Interviewer: The target is the TipAS antibiotic-recognition domain-containing protein from Mycobacteriaceae, and the binder is an antibody Fv.
Target sequence: MLRLLRDGVAADDPETFAVLDDDLALQRKLWSPDKASYIALAEALQEPSDLRSHYDAQDPRLAGYLREAMLAYANTRMQ
Starting heavy and light chains, each numbered sequentially as shown: VH: EVQLVESGGGLVQPGGSLRLSCAASGFSIEFLFMHWVRQAPGKGLEWVAVIYPVNGKTAYADSVKGRFTISADTSKNTAYLQMNSLRAEDTAVYYCARNLFHFPGTLGYWGQGTLVTVSS VL: DIQMTQSPSSLSASVGDRVTITCRASQDIDYYLAWYQQKPGKAPKLLIYSASTLQSGVPSRFSGSGSGTDFTLTISSLQPEDFATYYCQQGGDYPLTFGQGTKVEIK

Predicted complex (target, then binder):
């Protein structure tokens, strides 16, 4: 995801969706989120946490970029 | 600064009940997998239960199904383990654990544990 | 349920030795395997996840390898602080299951 942000790829681009597809495949082994849960996760990533700090350490724009990508993904690919 | 603090352990008679708490700080439990893992004295680790608070889904080890209930209160940022019909073999240190992000079944963070002793 | 079998159950080694612990899954678990270290009176600590990825803060003398059913934890040069019990754990399917543990004693 970081490379896509730095290359100026739009958050709703098929390349960002491919990264999100890979991430969700890992989660589907145990459970996958529904649309509402995925949106809630995208918003929760904006709050202070160890996960937010993980993204901020890479690039301060990354958490917001991820939110936009996840919202676009949820609205176009999820029920 | 992820922290997990278990409480509620103690001595209880067979057939009794006990509720364990796991207070979380440094993150919201809502969208993470919260687990209980137990370890009987001198024995190995046994996974007990999991909850995904976002959708409320749970799973249990066969040894505790029907007797234990895992739950979460996101407003208190706390997970619980209600243990009913306790048996001597439930005697263990009970650890609360949180998954590593993107890895629901990998236990990245652990509490200090709380001892449950089931004895006449 | 997926059984995890560790070998050996215990071992003694000298400081500086190369130590290898193996873990076998009863079914293909891809790379969904973690290794934990537990010292007496302490909670387990994650060492390795995804079979081979080192957790932050873990010394580079620890390494993991394998996929599918056969996995290995290696300590390249055993140190006095590595006296502990080590557990493998599959995280790919419920119920989650641990190996029985390997106790490492320093001679």
């Amino acid at each position: 995801m970081l490379r896509l942000l730095r290359d100026g790829v739009a958050a709703d681009d098929p390349e960002t969706f491919a990264v999100l597809d890979d991430d969700l495949a890992l989660q589907r082994k145990l459970w996958s989120p529904d649309k509402a849960s995925y949106i809630a996760l995208a918003e929760a990533l904006q709050e202070p946490s160890d996960l937010r700090s993980h993204y901020d350490a890479q690039d301060p724009r990354l958490a917001g970029y991820l939110r936009e990508a996840m919202l676009a993904y949820a609205n176009t690919r999820m029920q | 600064e992820v922290q997990l603090v278990e409480s509620g352990g103690g001595l209880v008679q067979p057939g009794g009940s006990l509720r364990l708490s796991c207070a979380a700080s440094g993150f919201s439990i809502e969208f993470l997998f919260m687990h209980w893992v137990r370890q009987a004295p001198g024995k190995g680790l046994e996974w007990v239960a999991v909850i995904y608070p976002v959708n409320g889904k749970t799973a249990y080890a066969d040894s505790v199904k029907g007797r234990f209930t895992i739950s979460a209160d996101t407003s208190k940022n706390t997970a619980y383990l209600q243990m009913n019909s306790l048996r001597a073999e439930d005697t263990a240190v009970y650890y609360c654990a949180r998954n590593l992000f993107h890895f629901p079944g990998t236990l990245g963070y652990w509490g200090q544990g709380t001892l449950v002793t089931v004895s006449s | 349920d997926i059984q995890m079998t560790q070998s050996p159950s215990s071992l003694s080694a000298s400081v500086g030795d190369r130590v290898t612990i193996t873990c076998r899954a009863s079914q293909d678990i891809d790379y969904y395997l973690a290794w934990y270290q537990q010292k007496p009176g302490k909670a387990p600590k994650l060492l390795i996840y995804s079979a081979s990825t080192l957790q932050s803060g873990v010394p580079s003398r620890f390494s993991g390898s394998g996929s599918g059913t056969d996995f290995t934890l290696t300590i390249s040069s055993l140190q006095p602080e590595d006296f502990a019990t080590y557990y493998c754990q599959q995280g790919g399917d419920y119920p989650l299951t641990f190996g029985q543990g390997t106790k490492v004693e320093i001679k």
Every structure and every binding outcome discussed here comes from a structure prediction model, and none has been measured in an assay.
The first mutant has one replacement in CDR-H2, heavy-chain Ala59 to Lys. How does it fare?

Designer: It is expected to be a weaker binder, so the starting design remains the working design. Ala59 sits against the target's Trp31. With Lys there, the model no longer places the complex confidently. A likely reason is that a long, charged side chain suits that aromatic surface less well than a small nonpolar one.

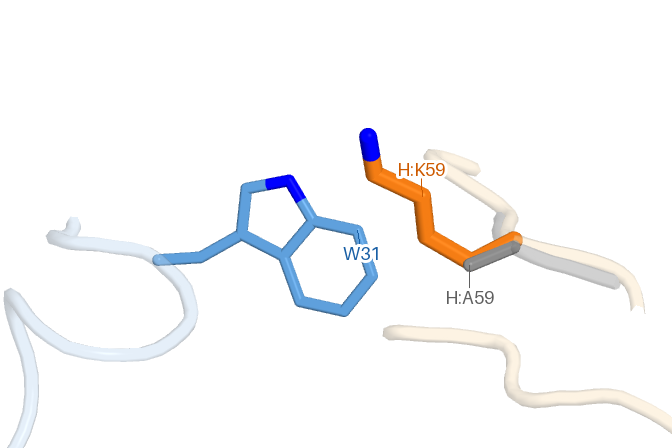
Heavy-chain Ala59 (gray) to Lys (orange), laid onto the earlier design's pose, with the target's Trp31 in blue. Here and below, any dashes link polar atoms that lie close in one sampled model; the description keeps to bonds found in a majority of the models.

Interviewer: The next mutant combines heavy-chain Val54 to Leu (CDR-H2) and Phe103 to Lys (CDR-H3) with light-chain Tyr32 to Met (CDR-L1) and Gly92 to Asp (CDR-L3). What is the prediction?

Designer: Together they are predicted to be beneficial, and all four carry forward into the working design. Light-chain Asp92 forms a salt bridge with the target's Lys29, where Gly92 only grazed it; pairing opposite charges may well help. Leu54 still packs on Ser37, Met32 keeps Leu26 but gives up Lys29, and Lys103 just reaches Gln27. The pose also shifts: heavy-chain Val50, Lys57 and Ala59 leave Trp31, while the backbone of heavy-chain His102 hydrogen-bonds to Gln27. The credit can't be divided among the four.

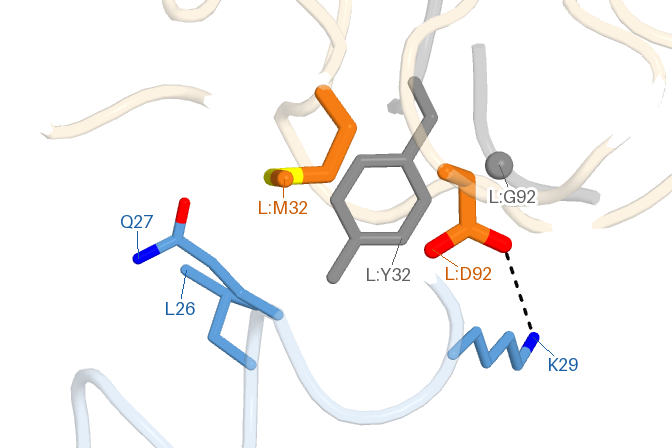
Light-chain Tyr32 to Met and Gly92 to Asp, with the target's Leu26, Gln27 and Lys29.

Interviewer: Now three replacements: heavy-chain Phe31 to Trp (CDR-H1), heavy-chain Phe101 to Trp (CDR-H3) and light-chain Tyr94 to Met (CDR-L3). Does the working design change?

Designer: No, this mutant is expected to be a far weaker binder. Before the change, Phe31 packs on the target's Ala40 and Ala44, Phe101 on Leu51, and Tyr94 on Leu30, whose backbone its side chain also hydrogen-bonds. Afterwards the predicted placement is too uncertain to read. Trp may be too bulky for space that fits Phe, and Met cannot replace Tyr's hydrogen bond, but the trio doesn't show which matters most.

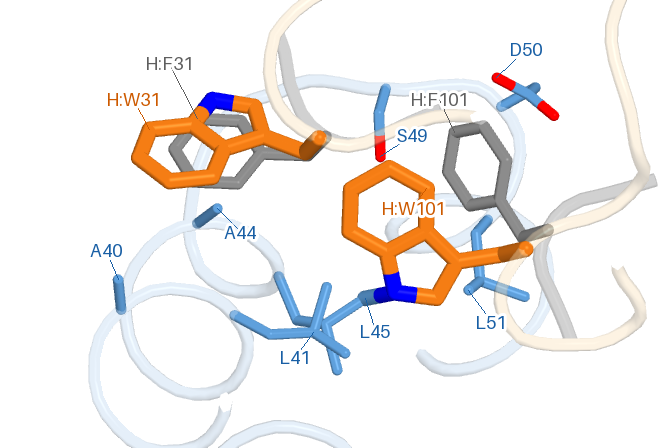
Heavy-chain Phe31 to Trp and Phe101 to Trp, with the target's Ala40, Leu41, Ala44, Leu45, Ser49, Asp50 and Leu51.

Interviewer: Next is a single replacement in CDR-H2, heavy-chain Asn55 to Ala. What happens?

Designer: It is predicted to be beneficial, and Ala55 joins the working design. Asn55 has no lasting contact with the target, and Ala55 merely brushes Ser37. The larger changes are around it: Leu54 now packs on Leu41 and hydrogen-bonds to Ser37 through its backbone, and Phe33 reaches Gln27. In exchange, Phe31 leaves Ala40, and His102 and Pro104 let go of Gln27. Removing an unpartnered polar side chain may help, though the contacts don't settle it.

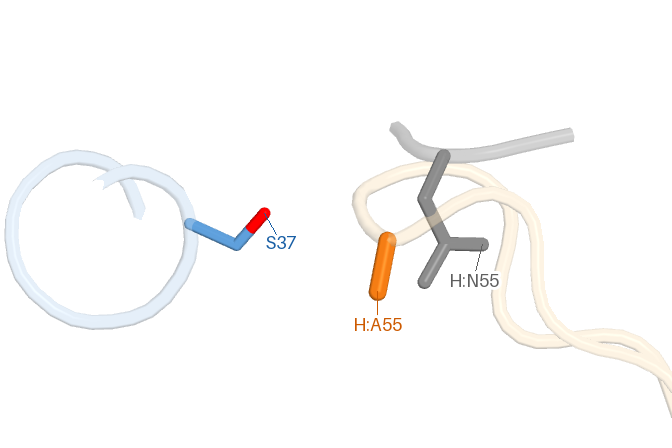
Heavy-chain Asn55 to Ala, with the target's Ser37.

Interviewer: Then four heavy-chain replacements at once: Phe33 to Gly, Leu54 to Ser, Ala59 to Gly and Phe101 to Ile. And the outcome?

Designer: This mutant is expected to be a much weaker binder, and it is set aside. Gly33 loses Phe33's packing on the target's Gln27 and Trp31. Ser54 only skims Trp31 and Ser37, without Leu54's grip on Leu41 or its backbone hydrogen bond. Gly59 retains a faint touch on Leu30. Ile101 actually gains neighbors, packing on Leu41, Leu45 and Leu51 instead of His54. The likeliest cause is the nonpolar surface lost elsewhere, but the group isn't separated.

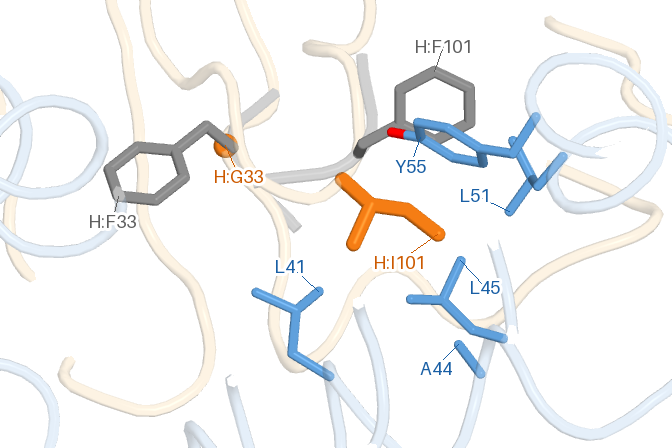
Heavy-chain Phe33 to Gly and Phe101 to Ile, the old binder laid onto the new pose, with the target's Leu41, Ala44, Leu45, Leu51 and Tyr55.

Interviewer: What about heavy-chain Thr58 to Met, Arg98 to Glu and Phe101 to Asn, together with light-chain Asp93 to Glu?

Designer: The set is predicted to be strongly deleterious, so the working design stands. Arg98, in CDR-H3, makes a salt bridge with the target's Asp50. Glu would set a negative charge facing another, which is a plausible reason for the drop. Phe101 also gives up its packing on His54, Asp93 its packing on Lys29, and Thr58 a light touch on Trp31. No dependable new pose emerges to show what replaces them.

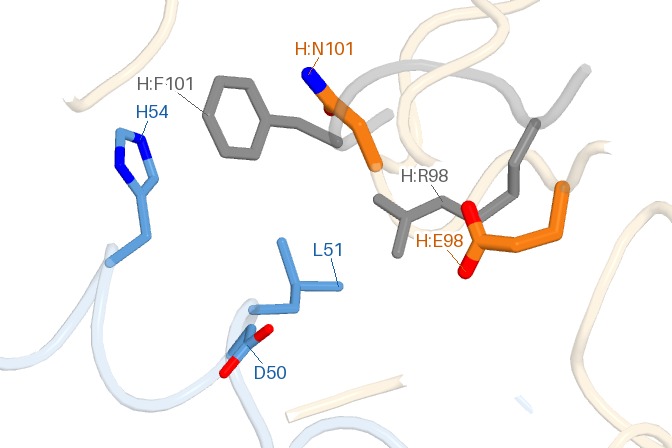
Heavy-chain Arg98 to Glu and Phe101 to Asn, with the target's Asp50, Leu51 and His54.

Interviewer: The next mutant has heavy-chain Phe101 to Met and Pro104 to Gln, plus light-chain Asp92 to Asn. Better or worse?

Designer: Worse: it is expected to be a weaker binder and isn't kept. The contacts hardly explain why. Met101 packs on the target's Asp50, Leu51 and His54, more than Phe101 touches here. Gln104 keeps Leu26 and adds Gln27, including a hydrogen bond to its backbone. Asn92 grazes Leu26 and Lys29 just as Asp92 does in this pose, but without the negative charge that could attract Lys29. His102 also stops packing on Asp23.

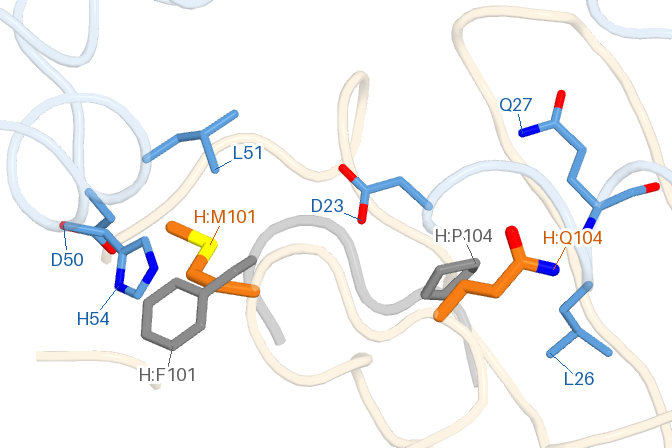
Heavy-chain Phe101 to Met and Pro104 to Gln, with the target's Asp23, Leu26, Gln27, Asp50, Leu51 and His54.

Interviewer: Now heavy-chain Tyr52 to Asn and Leu54 to Gly, both in CDR-H2, with light-chain Met32 to Arg. Is that an improvement?

Designer: Far from it; the combination is predicted to be heavily deleterious, and nothing carries over. Leu54 packs on the target's Ser37 and Leu41, and Tyr52 lightly touches Gln27, Trp31 and Leu41. Met32 has no steady contact in this pose. The mutant's own pose can't be trusted in detail, but Gly54 has no side chain to cover Leu41, which may contribute.

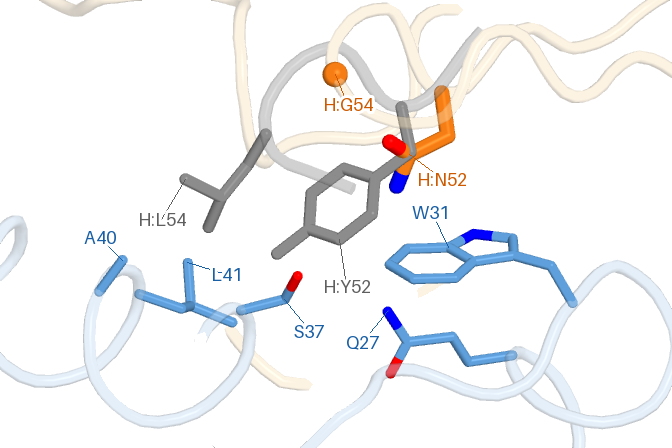
Heavy-chain Tyr52 to Asn and Leu54 to Gly, with the target's Gln27, Trp31, Ser37, Ala40 and Leu41.

Interviewer: How about heavy-chain Leu54 to Met and Phe101 to Asp, with light-chain Tyr94 to Lys?

Designer: This too is expected to be a far weaker binder, leaving the working design as it is. Leu54 packs on the target's Ser37 and Leu41, Phe101 on His54, and Tyr94 on Leu26 and Leu30. The model finds no reliable arrangement for the replacements. Asp and Lys both bring charge where the lost side chains offered aromatic surface, a probable cause. The milder Leu54 to Met can't be judged from this set.

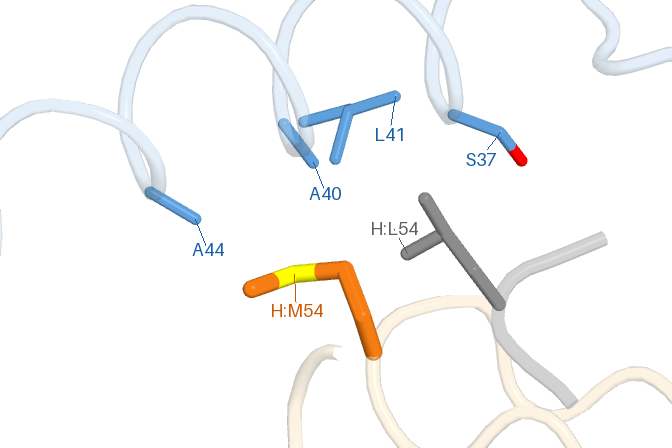
Heavy-chain Leu54 to Met, with the target's Ser37, Ala40, Leu41 and Ala44.

Interviewer: Three more heavy-chain replacements: Leu32 to Phe in CDR-H1, Tyr52 to Phe in CDR-H2 and His102 to Leu in CDR-H3. What do they do?

Designer: The trio is predicted to be beneficial and enters the working design. His102 packs on the target's Asp23 and hydrogen-bonds to it. Leu102 trades that for packing on Trp31, Leu41 and Met70, plus a backbone hydrogen bond to Gln27. Phe52 packs firmly on Trp31 and Leu41, which Tyr52 only grazed, and Phe32 just meets Leu51. In the shifted pose, Phe101 gains Leu41, while Leu54 loses its backbone bond to Ser37. More nonpolar contact is the likely benefit, shared among the three.

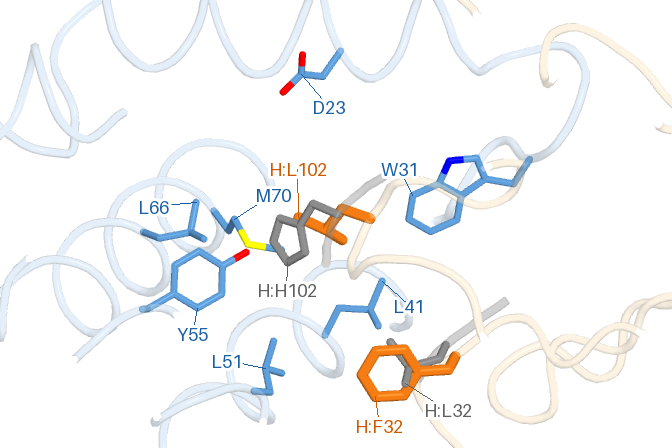
Heavy-chain Leu32 to Phe and His102 to Leu, with the target's Asp23, Trp31, Leu41, Leu51, Tyr55, Leu66 and Met70.

Interviewer: Next come heavy-chain Phe27 to Leu and Leu102 to Lys, with light-chain Asp92 to Gly. Does a charge at 102 work?

Designer: Not in this company: the mutant is expected to be a much weaker binder and is dropped. Lys102 does gain a salt bridge with the target's Asp23, but it gives up Trp31, Leu41, Met70 and the backbone bond to Gln27. Gly92 loses the salt bridge to Lys29. Leu27 packs on Asp50, which Phe27 only brushed. One new charge pair probably doesn't repay the lost nonpolar packing and the other salt bridge.

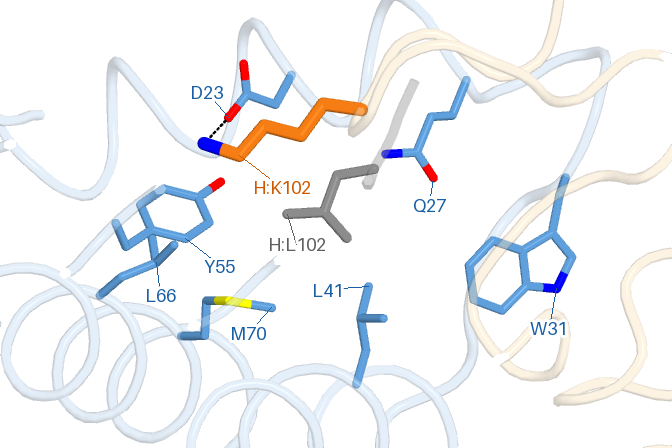
Heavy-chain Leu102 to Lys, with the target's Asp23, Gln27, Trp31, Leu41, Tyr55, Leu66 and Met70.

Interviewer: And heavy-chain Ala55 to Asp with Phe101 to Pro, plus light-chain Asp93 to Glu?

Designer: They are predicted to be deleterious as a group, so the working design holds. Pro101 still packs on the target's Leu51 and Tyr55 and picks up His54, but it misses Leu41 and Leu45, which Phe101 covers. Its smaller side chain may be the reason. Asp55 touches Ser37 as faintly as Ala55 does. Glu93 stays on Lys29 and even adds a salt bridge, so that contact doesn't account for the loss.

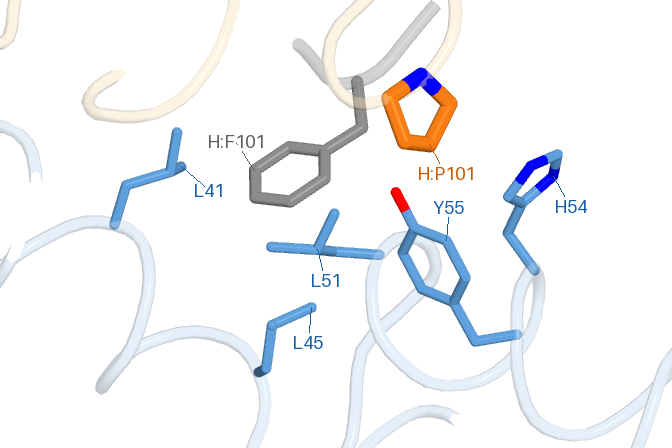
Heavy-chain Phe101 to Pro, with the target's Leu41, Leu45, Leu51, His54 and Tyr55.

Interviewer: Now one replacement alone, heavy-chain Phe31 to Tyr in CDR-H1. Does the extra hydroxyl matter?

Designer: Apparently not; it is predicted to be neutral, and the working design keeps Phe31. Tyr31 packs on the target's Ala40, Leu41 and Ala44, exactly as Phe31 does. Heavy-chain Lys103 gains a salt bridge with Asp23, yet the predicted binding hardly moves. The retained aromatic ring is the simplest explanation.

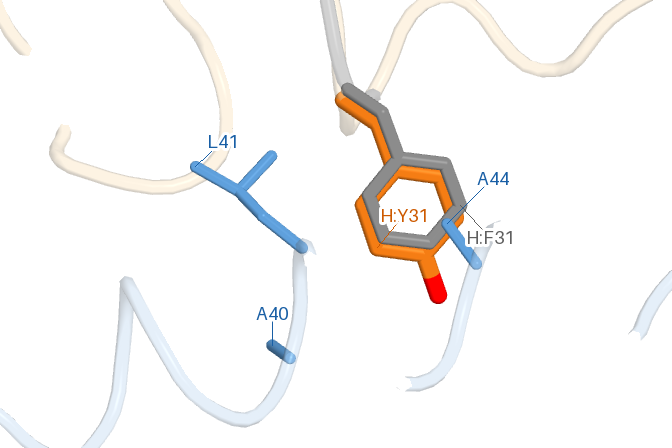
Heavy-chain Phe31 to Tyr, with the target's Ala40, Leu41 and Ala44.

Interviewer: Then heavy-chain Leu102 to Ile, light-chain Asp92 to Gln and light-chain Leu96 to Val. These look conservative; are they?

Designer: Their effect isn't: the mutant is expected to be a far weaker binder, and none is adopted. Leu102 packs on the target's Trp31, Leu41 and Met70, Asp92 pairs with Lys29, and Leu96 packs on Leu30. The new pose is too doubtful to show what survives. Gln has no charge to offer Lys29, which is one likely loss. The two nonpolar swaps can't be assessed separately.

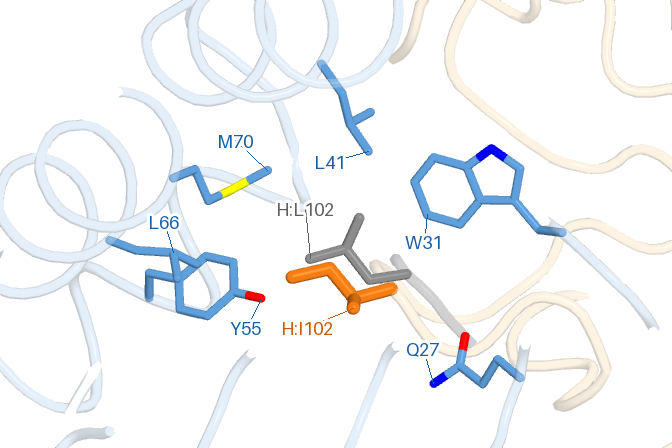
Heavy-chain Leu102 to Ile, with the target's Gln27, Trp31, Leu41, Tyr55, Leu66 and Met70.

Interviewer: What about heavy-chain Thr106 to Leu and Gly108 to Ala, both in CDR-H3, with light-chain Asp93 to Glu?

Designer: This mutant is expected to be a stronger binder, and its three replacements join the working design. Neither 106 nor 108 has a steady target contact before or after. Glu93 only grazes the target's Lys29 and Leu30, whereas Asp93 packs on Lys29. Elsewhere, Ala55 packs on Trp31, Lys103 pairs with Asp23, and light-chain Asp92 adds packing on Lys29. Leu102 and Pro104 leave Trp31, and Gly26 loses a backbone bond to Asp50. These mixed changes don't clearly explain the gain.

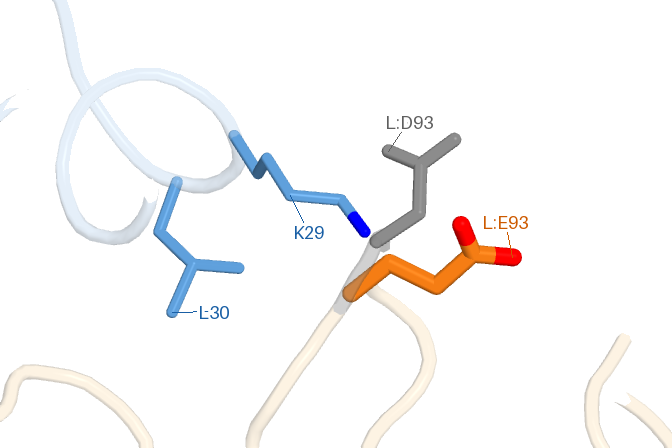
Light-chain Asp93 to Glu, with the target's Lys29 and Leu30.

Interviewer: And heavy-chain Phe32 to Ile and Phe101 to Leu, with light-chain Tyr94 to Phe?

Designer: Together they are predicted to be severely deleterious, and the working design is unchanged. Leu101 holds only the target's Leu51, where Phe101 also packs on Leu41, Leu45 and Tyr55. Phe94 still packs on Leu30 but lacks the hydroxyl, and the hydrogen bond to Leu30's backbone is gone. Ile32 loses a faint touch on Leu51, and Leu102 its backbone bond to Gln27. Heavy-chain Tyr109 gains a hydrogen bond to Asp50, evidently not enough. Lost aromatic surface at 101 is a reasonable suspect.

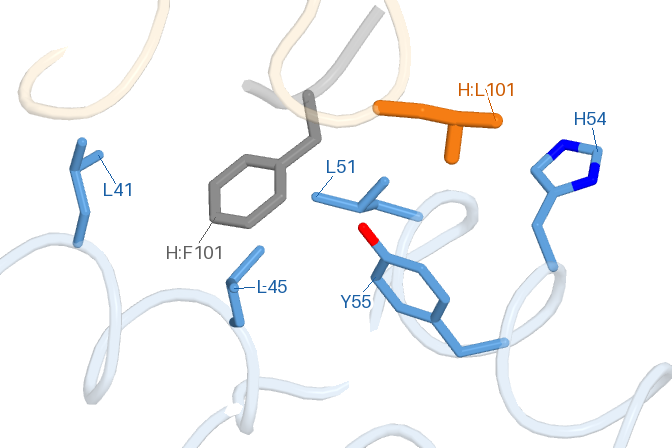
Heavy-chain Phe101 to Leu, with the target's Leu41, Leu45, Leu51, His54 and Tyr55.

Interviewer: Which design finishes as the overall best?

Designer: The mutant that brought in heavy-chain Leu106 and Ala108 with light-chain Glu93. It is predicted to bind far better than the starting design.
Final heavy and light chains: VH: EVQLVESGGGLVQPGGSLRLSCAASGFSIEFFFMHWVRQAPGKGLEWVAVIFPLAGKTAYADSVKGRFTISADTSKNTAYLQMNSLRAEDTAVYYCARNLFLKPGLLAYWGQGTLVTVSS VL: DIQMTQSPSSLSASVGDRVTITCRASQDIDYMLAWYQQKPGKAPKLLIYSASTLQSGVPSRFSGSGSGTDFTLTISSLQPEDFATYYCQQGDEYPLTFGQGTKVEIK

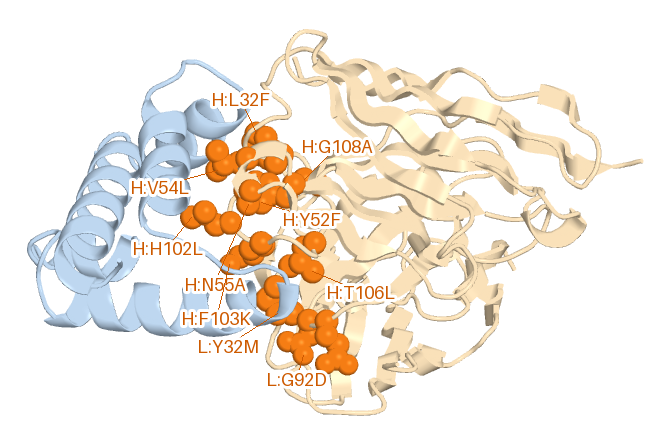
The whole final complex, with the target in pale blue, the binder in pale orange and the side chains that differ from the start as orange spheres.

Interviewer: So what does this target want from a binder?

Designer: The predictions favor a nonpolar, largely aromatic heavy-chain core with charges matched at its edges. At heavy-chain 101, Phe covers the target's Leu41, Leu45, Leu51 and Tyr55; all seven alternatives tried there sit in weaker mutants, though always alongside other replacements. At 31, Phe and Tyr look interchangeable against Ala40 and Ala44, while Trp appears only in a failing group. Phe33 and Phe52 suit Trp31, and Leu54 and Leu102 suit the nonpolar patch around Leu41.

Small residues are favored at heavy-chain 55 and 59. Ala55 improves on Asn by itself, and Lys59 is harmful by itself. For charge, the predictions favor Arg98 facing Asp50, Lys103 facing Asp23 and light-chain Asp92 facing Lys29. Light-chain 93 seems to accept Asp or Glu, since Glu occurs in both stronger and weaker mutants. Light-chain Tyr94 is worth keeping for its packing on Leu30 and its hydrogen bond to that residue's backbone.

What to avoid is reversing the charge at 98, neutralizing light-chain 92, or putting charged or much smaller side chains into the nonpolar core. Most of that evidence comes from grouped replacements, so the advice about any one position remains tentative.